Side-chain swaps in a minibinder for an HTH MerR-type protein

The binder covers a largely helical surface of an HTH merR-type domain-containing protein from Lactobacillus, where leucines, isoleucines and aromatic rings lie among charged and polar side chains. Nothing here has been assayed: all structures and effects on binding are a model's predictions.

Target sequence: MSRKYSIGDIARKLNMTTRTIRFYDQKNLVKPESIGENGYRYYGEEQIQRLELINYLRGLNFSIKQIKQLLNDQKGSDSLLLLFQKQIEENDAQIADLKQK

Starting binder, 84 residues: MSSKEKLLKLIYTHAEESKELSKEAKKQGKKSISKFIKKFIKYLYNIARKIEKSKSDDFSKEIIEKIIRILKNSFIFFKFLLNQ

Predicted complex (target, then binder):
Amino acid sequence: MSRKYSIGDIARKLNMTTRTIRFYDQKNLVKPESIGENGYRYYGEEQIQRLELINYLRGLNFSIKQIKQLLNDQKGSDSLLLLFQKQIEENDAQIADLKQK
Amino acid sequence: MSSKEKLLKLIYTHAEESKELSKEAKKQGKKSISKFIKKFIKYLYNIARKIEKSKSDDFSKEIIEKIIRILKNSFIFFKFLLNQ
């Protein structure tokens, strides 16, 4: 049985506000894994991984619409790999000066 | 432990975990993702080699943060792609 986290736990773990996490639920970007009898939202590991990726993409100034397209599109996997390859190339250029610093 | 030693340990540990993710991607039939992870592992070893050859035992905070960021981001991407 996978571990479940309350919305408060996830907000702390990911350095996000609960308001942001609820907003992603409202926009159908990340739905909770379950809703308890008390009405509280619970999140599993899959939702955490999705939230982490969304948080990363938002930090790159992607809109909610663009993120939905990347995460739900049939070719989204290729687009995500290309995006990450670009990050590798930028990081490699910035690290090239290891010997100088 | 010096920042050089900490960074090498982190890179090698990350590379080993990435090898497991590459195997999982292959088992899922996600060959392009598996191949990409293998290329990323080679990139990590190249970084580690440059660090090992450096005469400094300590690196700038900026360099350390950049390396840590690419490591963290790799798992964000790979784990998401494998759990779709």
């Amino acid at each position: 049985m996978s571990r479940k986290y309350s919305i408060g736990d996830i907000a702390r773990k990911l350095n996000m506000t609960t308001r942001t996490i609820r907003f992603y639920d409202q926009k159908n970007l990340v739905k909770p894994e379950s809703i308890g009898e008390n009405g509280y939202r619970y999140y599993g590991e899959e939702q955490i991984q999705r939230l982490e990726l969304i948080n990363y993409l938002r930090g790159l100034n992607f809109s909610i619409k663009q993120i939905k397209q990347l995460l739900n599109d049939q070719k989204g996997s290729d687009s995500l790999l290309l995006l990450f390859q670009k990050q590798i190339e930028e990081n490699d250029a910035q690290i090239a000066d290891l010997k100088q610093k | 432990m010096s920042s050089k030693e900490k960074l090498l340990k982190l890179i090698y540990t990350h590379a080993e975990e990435s090898k497991e993710l590459s195997k999982e991607a292959k088992k899922q039939g996600k060959k392009s993702i598996s191949k990409f992870i293998k290329k990323f592992i080679k990139y990590l070893y190249n970084i580690a080699r440059k660090i090992e050859k450096s005469k400094s035992d300590d690196f700038s905070k900026e360099i350390i943060e950049k390396i840590i960021r690419i490591l963290k981001n790799s798992f964000i991407f790979f784990k998401f792609l494998l759990n779709q």

The binder meets the target mainly through its second and third helices. Each mutant is made from the working design, the best binder so far, and compared with it.

1. Would you keep the Ile47Tyr+Lys66Arg mutant or drop it? Keep it; predicted binding improves, and it becomes the working design. In helix 2, Ile47 only grazes target Ile95, while the larger tyrosine rests against it. In helix 3, Lys66 lies against target Gln94; arginine adds hydrogen bonds to Gln94 and Asn91 and reaches Ile95. Either swap could be responsible.

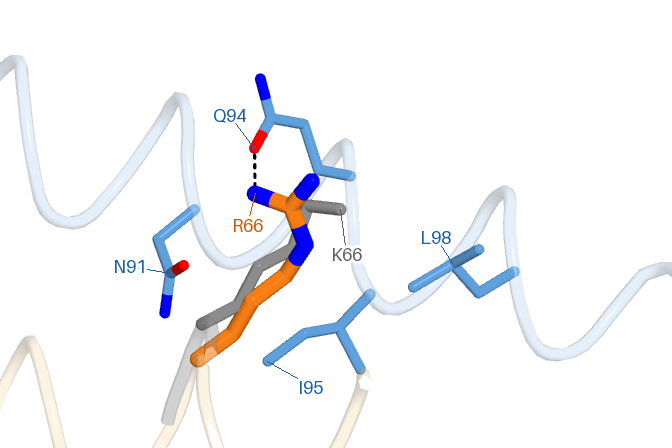
Lys66Arg near target Asn91, Gln94, Ile95 and Leu98, with the old side chain gray, the new one orange and target residues blue. These views use one predicted model apiece and draw its polar contacts as dashes; the text follows the consensus of the predictions, so the two can differ.

2. Does Phe36Leu+Asn73Met make for a weaker binder? No, a stronger one by prediction, and both swaps carry forward. The binder shifts, and position 36 in helix 2 trades target Phe84 and Gln85 for Ser77 and Asp78, keeping Leu81. In helix 3, Asn73 touches target Tyr56, whereas methionine also reaches Glu52, Leu53 and Phe84. A flexible, nonpolar chain plausibly suits that greasy patch.

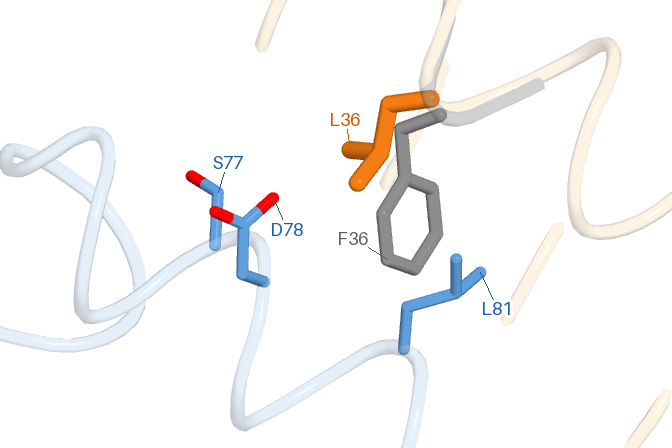
Phe36Leu near target Ser77, Asp78 and Leu81, with the old binder laid onto the new pose.

3. Is the binder worse after Leu44Ile+Arg69Lys+Ile70His+Phe80Arg? Yes, it is predicted to bind far worse, so the working design stands. The mutant has no reliable placement on the target. Beforehand, binder Ile70 sits against target Phe84, Gln87 and Ile88, and Phe80 against Arg50 and Leu71. Polar replacements there, especially arginine beside arginine, may cost more than the conservative swaps near target Ile88 and Tyr56.

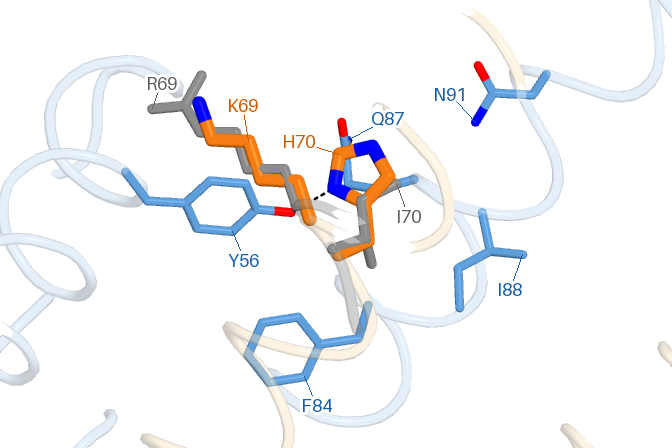
Ile70His and Arg69Lys with target Tyr56, Phe84, Gln87, Ile88 and Asn91.

4. Is Asp57Glu+Ile63Arg+Ser74Ala+Phe80Val predicted to improve on the working design? Yes, and it takes over that role. Glu57, in a binder loop, gains a backbone hydrogen bond with target Lys99. In helix 3, Ile63 touches target Asn91, while arginine hydrogen-bonds there and forms a salt bridge with Asp92. Ala74 keeps serine's contact with target Phe84, and Val80 stays by Arg50 but exchanges Leu71 for Leu53. No swap can be credited alone.

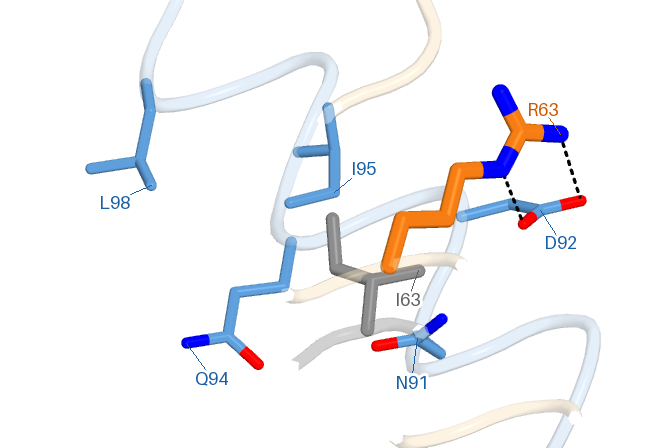
Ile63Arg with target Asn91, Asp92, Gln94, Ile95 and Leu98.

5. Will Tyr43Phe let the binder engage the target more strongly? Yes, the model says so, and the swap joins the working design. This helix 2 tyrosine touches target Gln85 and hydrogen-bonds to Glu89. Phenylalanine gives up the bond but lies against Gln85, Ile88 and Glu89, and binder Phe40 also gains Ile88. Losing the hydroxyl seems to let the ring settle onto nonpolar surface.

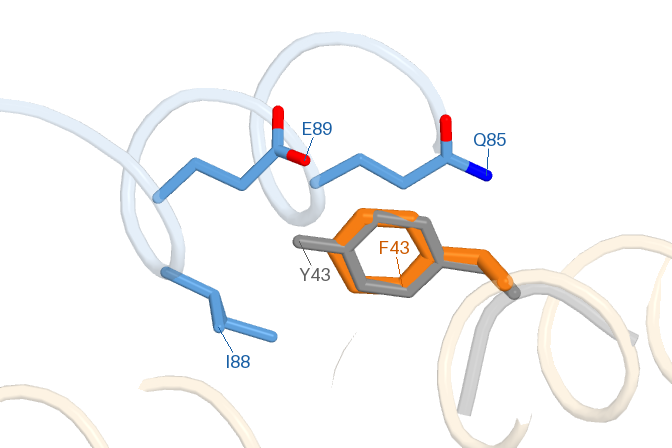
Tyr43Phe with target Gln85, Ile88 and Glu89.

6. Should Phe40Arg+Ala74Ser be kept or dropped? Dropped; predicted binding suffers badly. The binder adopts a different pose, with Arg40 bridging to target Asp92 and Ser74 leaving Phe84 to brush Ile88. Phe40 had covered target Leu81, Gln85 and Ile88. Since earlier working designs carry Ser74, replacing that hydrophobic ring with a charge is the likelier cause.

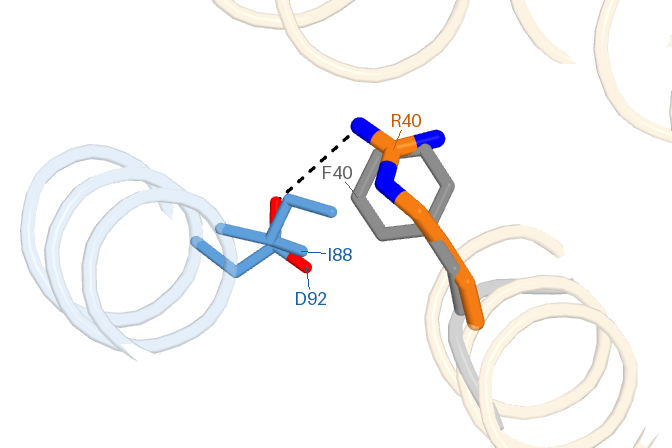
Phe40Arg with target Ile88 and Asp92, the old binder overlaid on the new pose.

7. Does Phe43Met+Leu81Phe weaken the binder? Yes, greatly in the model, and it is set aside. Met43 keeps target Gln85 but loses the ring's contacts with Ile88 and Glu89, and binder Phe40 slips off Gln85 and Ile88. Near the end of helix 3, Phe81 keeps leucine's contact with target Leu71 and adds Ser77. The loosened helix 2 may explain the loss, though bulk at 81 could contribute.

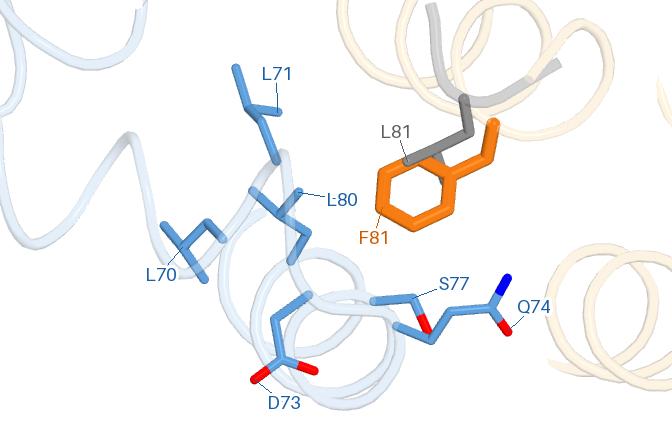
Leu81Phe with target Leu70, Leu71, Asp73, Gln74, Ser77 and Leu80.

8. Is the binder any worse after Lys39Glu+Lys72Arg? No, it is expected to bind about the same, and the working design stays. In helix 2, Lys39 leans on target Leu81, which glutamate hardly reaches. In helix 3, Arg72 preserves lysine's salt bridge with target Glu52. The lysine's contact at 39 appears to matter little.

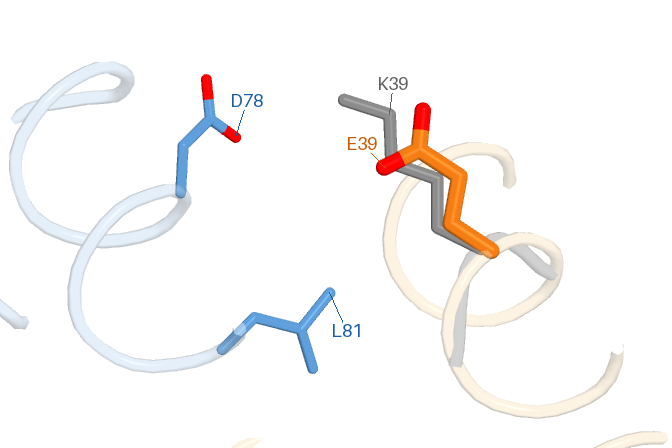
Lys39Glu with target Asp78 and Leu81.

9. Would Phe43Arg+Gln84Met be an improvement? No, it is a predicted step backward and is not kept. Like methionine, Arg43 holds target Gln85 but loses Ile88 and Glu89. At the binder's tip, Gln84 hydrogen-bonds to target Arg50 and the Leu71 backbone; methionine's side chain cannot, and merely skims Glu46. Both losses could count.

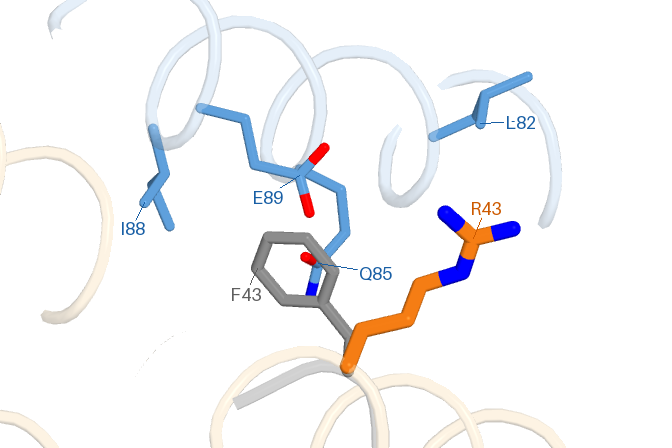
Phe43Arg with target Leu82, Gln85, Ile88 and Glu89.

10. Will Lys39Arg+Lys72Tyr strengthen the hold on the target? No, the computed hold is about as strong, so neither is adopted. Arg39 stays on target Leu81 and adds a salt bridge with Asp78. Tyr72 replaces the salt bridge to target Glu52 with a hydrogen bond and close contact, suggesting that a positive charge is optional there.

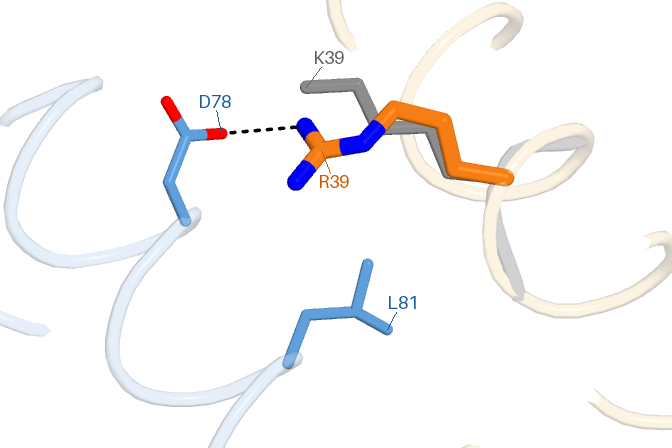
Lys39Arg with target Asp78 and Leu81.

11. Would you keep Phe43Met+Arg69Leu+Met73Ser+Phe78Leu? No, drop it; modelled binding falls sharply. The binder shifts, and Leu69 finds target Gly59 and Leu60 where arginine had no stable partner. But Met43 again loses target Ile88 and Glu89, Ser73 loses Tyr56, and Leu78 lets go of Leu81. Shrinking several hydrophobic side chains together probably leaves too much uncovered.

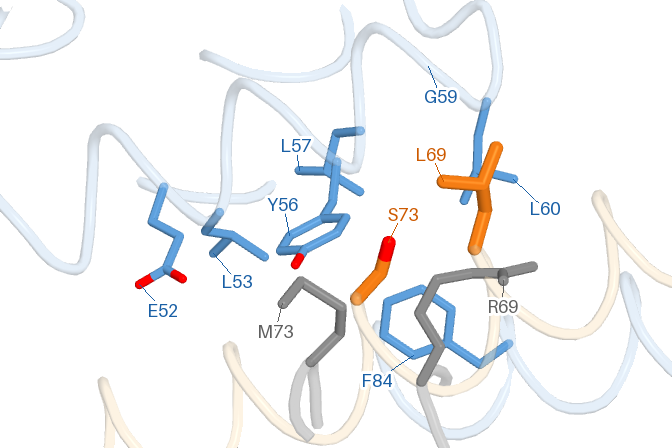
Met73Ser and Arg69Leu with target Glu52, Leu53, Tyr56, Leu57, Gly59, Leu60 and Phe84.

12. Does Ala74Lys+Ile76Ala give a weaker binder? Yes, much weaker by prediction, and it is discarded. Lys74 still touches target Phe84, while Ala76 keeps Gln49 but loses isoleucine's contact with Glu52. These modest contact changes hardly explain the drop, though a long, charged chain may fit poorly where alanine meets the target's ring.

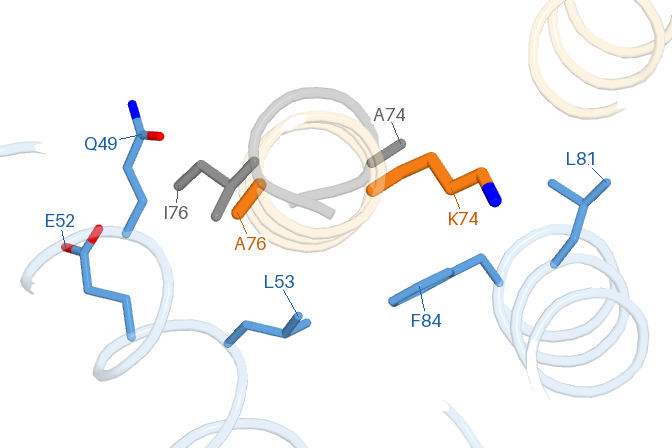
Ile76Ala and Ala74Lys with target Gln49, Glu52, Leu53, Leu81 and Phe84.

13. Is the binder worse after Lys39Arg alone? No, predicted binding is about level, and lysine stays. Arginine again keeps target Leu81 and bridges to Asp78. An exposed charge pair may gain little over contact with water, which would fit the tolerance of glutamate here too.

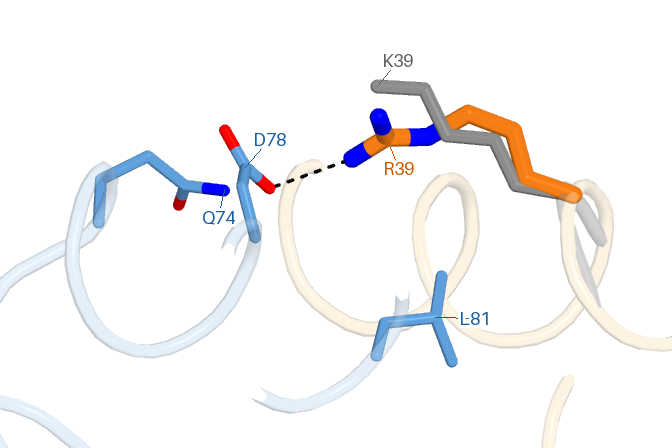
Lys39Arg with target Gln74, Asp78 and Leu81.

14. Is Leu36Trp+Lys50Asn expected to be an improvement? No, it is a large step backward and goes no further. Trp36 retains leucine's contacts with target Ser77, Asp78 and Leu81 and adds Gln74. Asn50, in helix 2, loses lysine's salt bridge with target Glu89. The cause could be that lost pair, or crowding at 36, where phenylalanine has already given way to leucine.

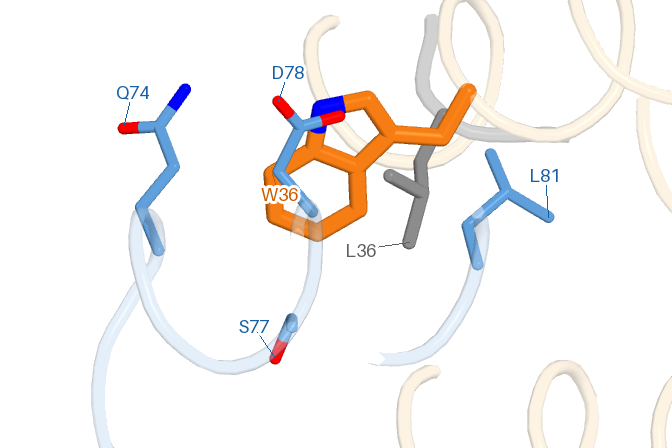
Leu36Trp with target Gln74, Ser77, Asp78 and Leu81.

15. Will Lys39Arg+Ile67Lys+Phe77Tyr+Phe78Asp tighten binding? No, predicted binding is far weaker, and the mutant is dropped. The model cannot place it with confidence. In the working design, Ile67 meets target Ile88, Phe78 meets Leu81, and Phe77 nestles among Leu53, Leu71, Ser77, Leu80 and Phe84. Lys39Arg is neutral alone, so the charges and hydroxyl brought to these oily sites are the probable cause.

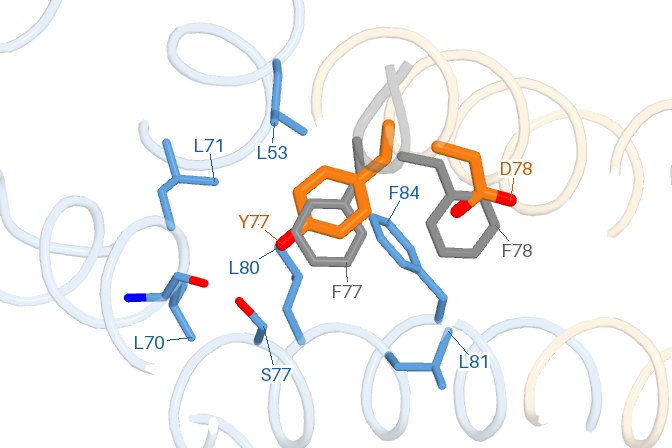
Phe77Tyr and Phe78Asp, laid onto the earlier pose, with target Leu53, Leu70, Leu71, Ser77, Leu80, Leu81 and Phe84.

16. Would you keep or drop Lys72Tyr+Leu81Tyr? Drop it; computed binding is much poorer. Tyr72 meets target Glu52 as it does in mutant 10, where it is tolerated, so suspicion falls on Tyr81. That ring leaves target Leu71 for Gln74 and Ser77, and binder Phe77 loses Leu71 too. With mutant 7, this suggests that aromatic rings fit poorly at 81.

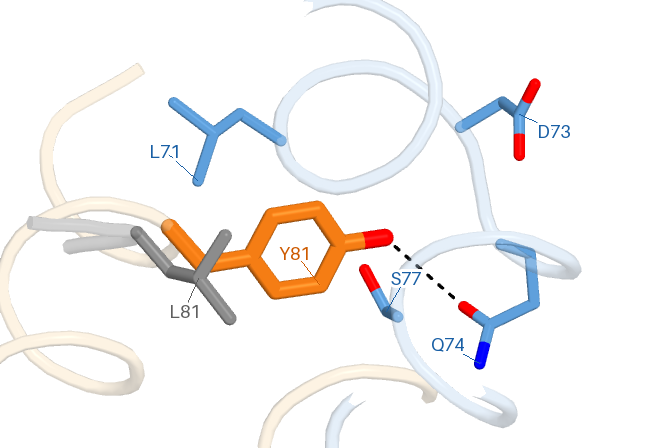
Leu81Tyr with target Leu71, Asp73, Gln74 and Ser77.

17. Does Met73Gln+Ile76Leu weaken the binder? No, predicted binding is essentially unchanged, and the working design stays. Gln73 keeps methionine's contacts with target Tyr56 and Phe84, and Leu76 keeps isoleucine's with Gln49 and Glu52. Reach may matter more than exact chemistry at these positions.

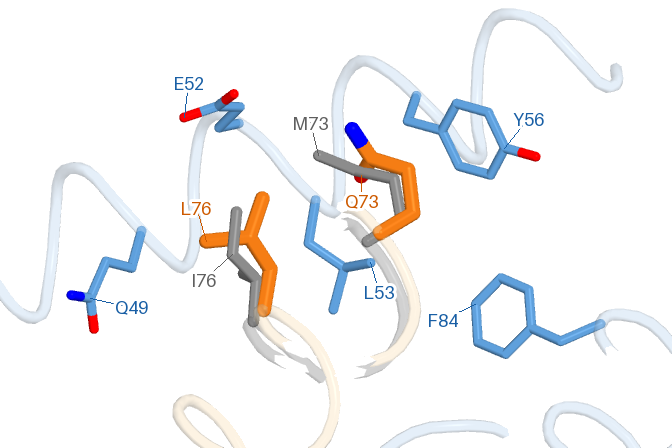
Met73Gln and Ile76Leu with target Gln49, Glu52, Leu53, Tyr56 and Phe84.

The best design overall is mutant 5, which has a confidently modelled interface and is predicted to bind far better than the start. It carries Phe36Leu+Tyr43Phe+Ile47Tyr+Asp57Glu+Ile63Arg+Lys66Arg+Asn73Met+Ser74Ala+Phe80Val.

Final sequence: MSSKEKLLKLIYTHAEESKELSKEAKKQGKKSISKLIKKFIKFLYNYARKIEKSKSEDFSKERIERIIRILKMAFIFFKVLLNQ

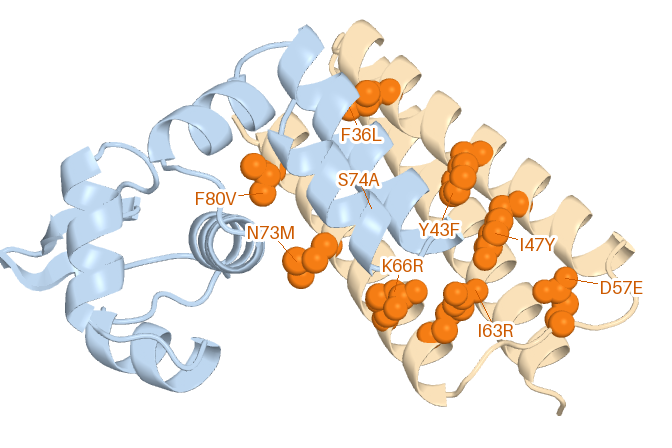
The final complex, target pale blue and binder pale orange, with side chains that differ from the start as orange spheres.

The predictions favor a hydrophobic face spanning both binder helices, although most positions change only in combination. On helix 2, that means leucine at 36, phenylalanines at 40 and 43 and tyrosine at 47, covering the target's stretch from Ser77 to Glu89. On helix 3, binder Ile67, Ile70, Ala74 and Phe78 cover target Leu81, Phe84 and Ile88, while Phe77, Val80 and Leu81 meet the patch around target Leu53 and Leu71. Binder position 73 seems to want methionine's or glutamine's length, and 76 isoleucine or leucine.

Around that core, the favored design pairs binder Lys50 with target Glu89, Arg66 with Asp92, and Gln84 with Arg50, while binder positions 39 and 72 tolerate variety. The predictions argue against putting charges into the hydrophobic face, trimming its large side chains together, giving up the ring at 43, or placing bulky aromatics at 36 and 81.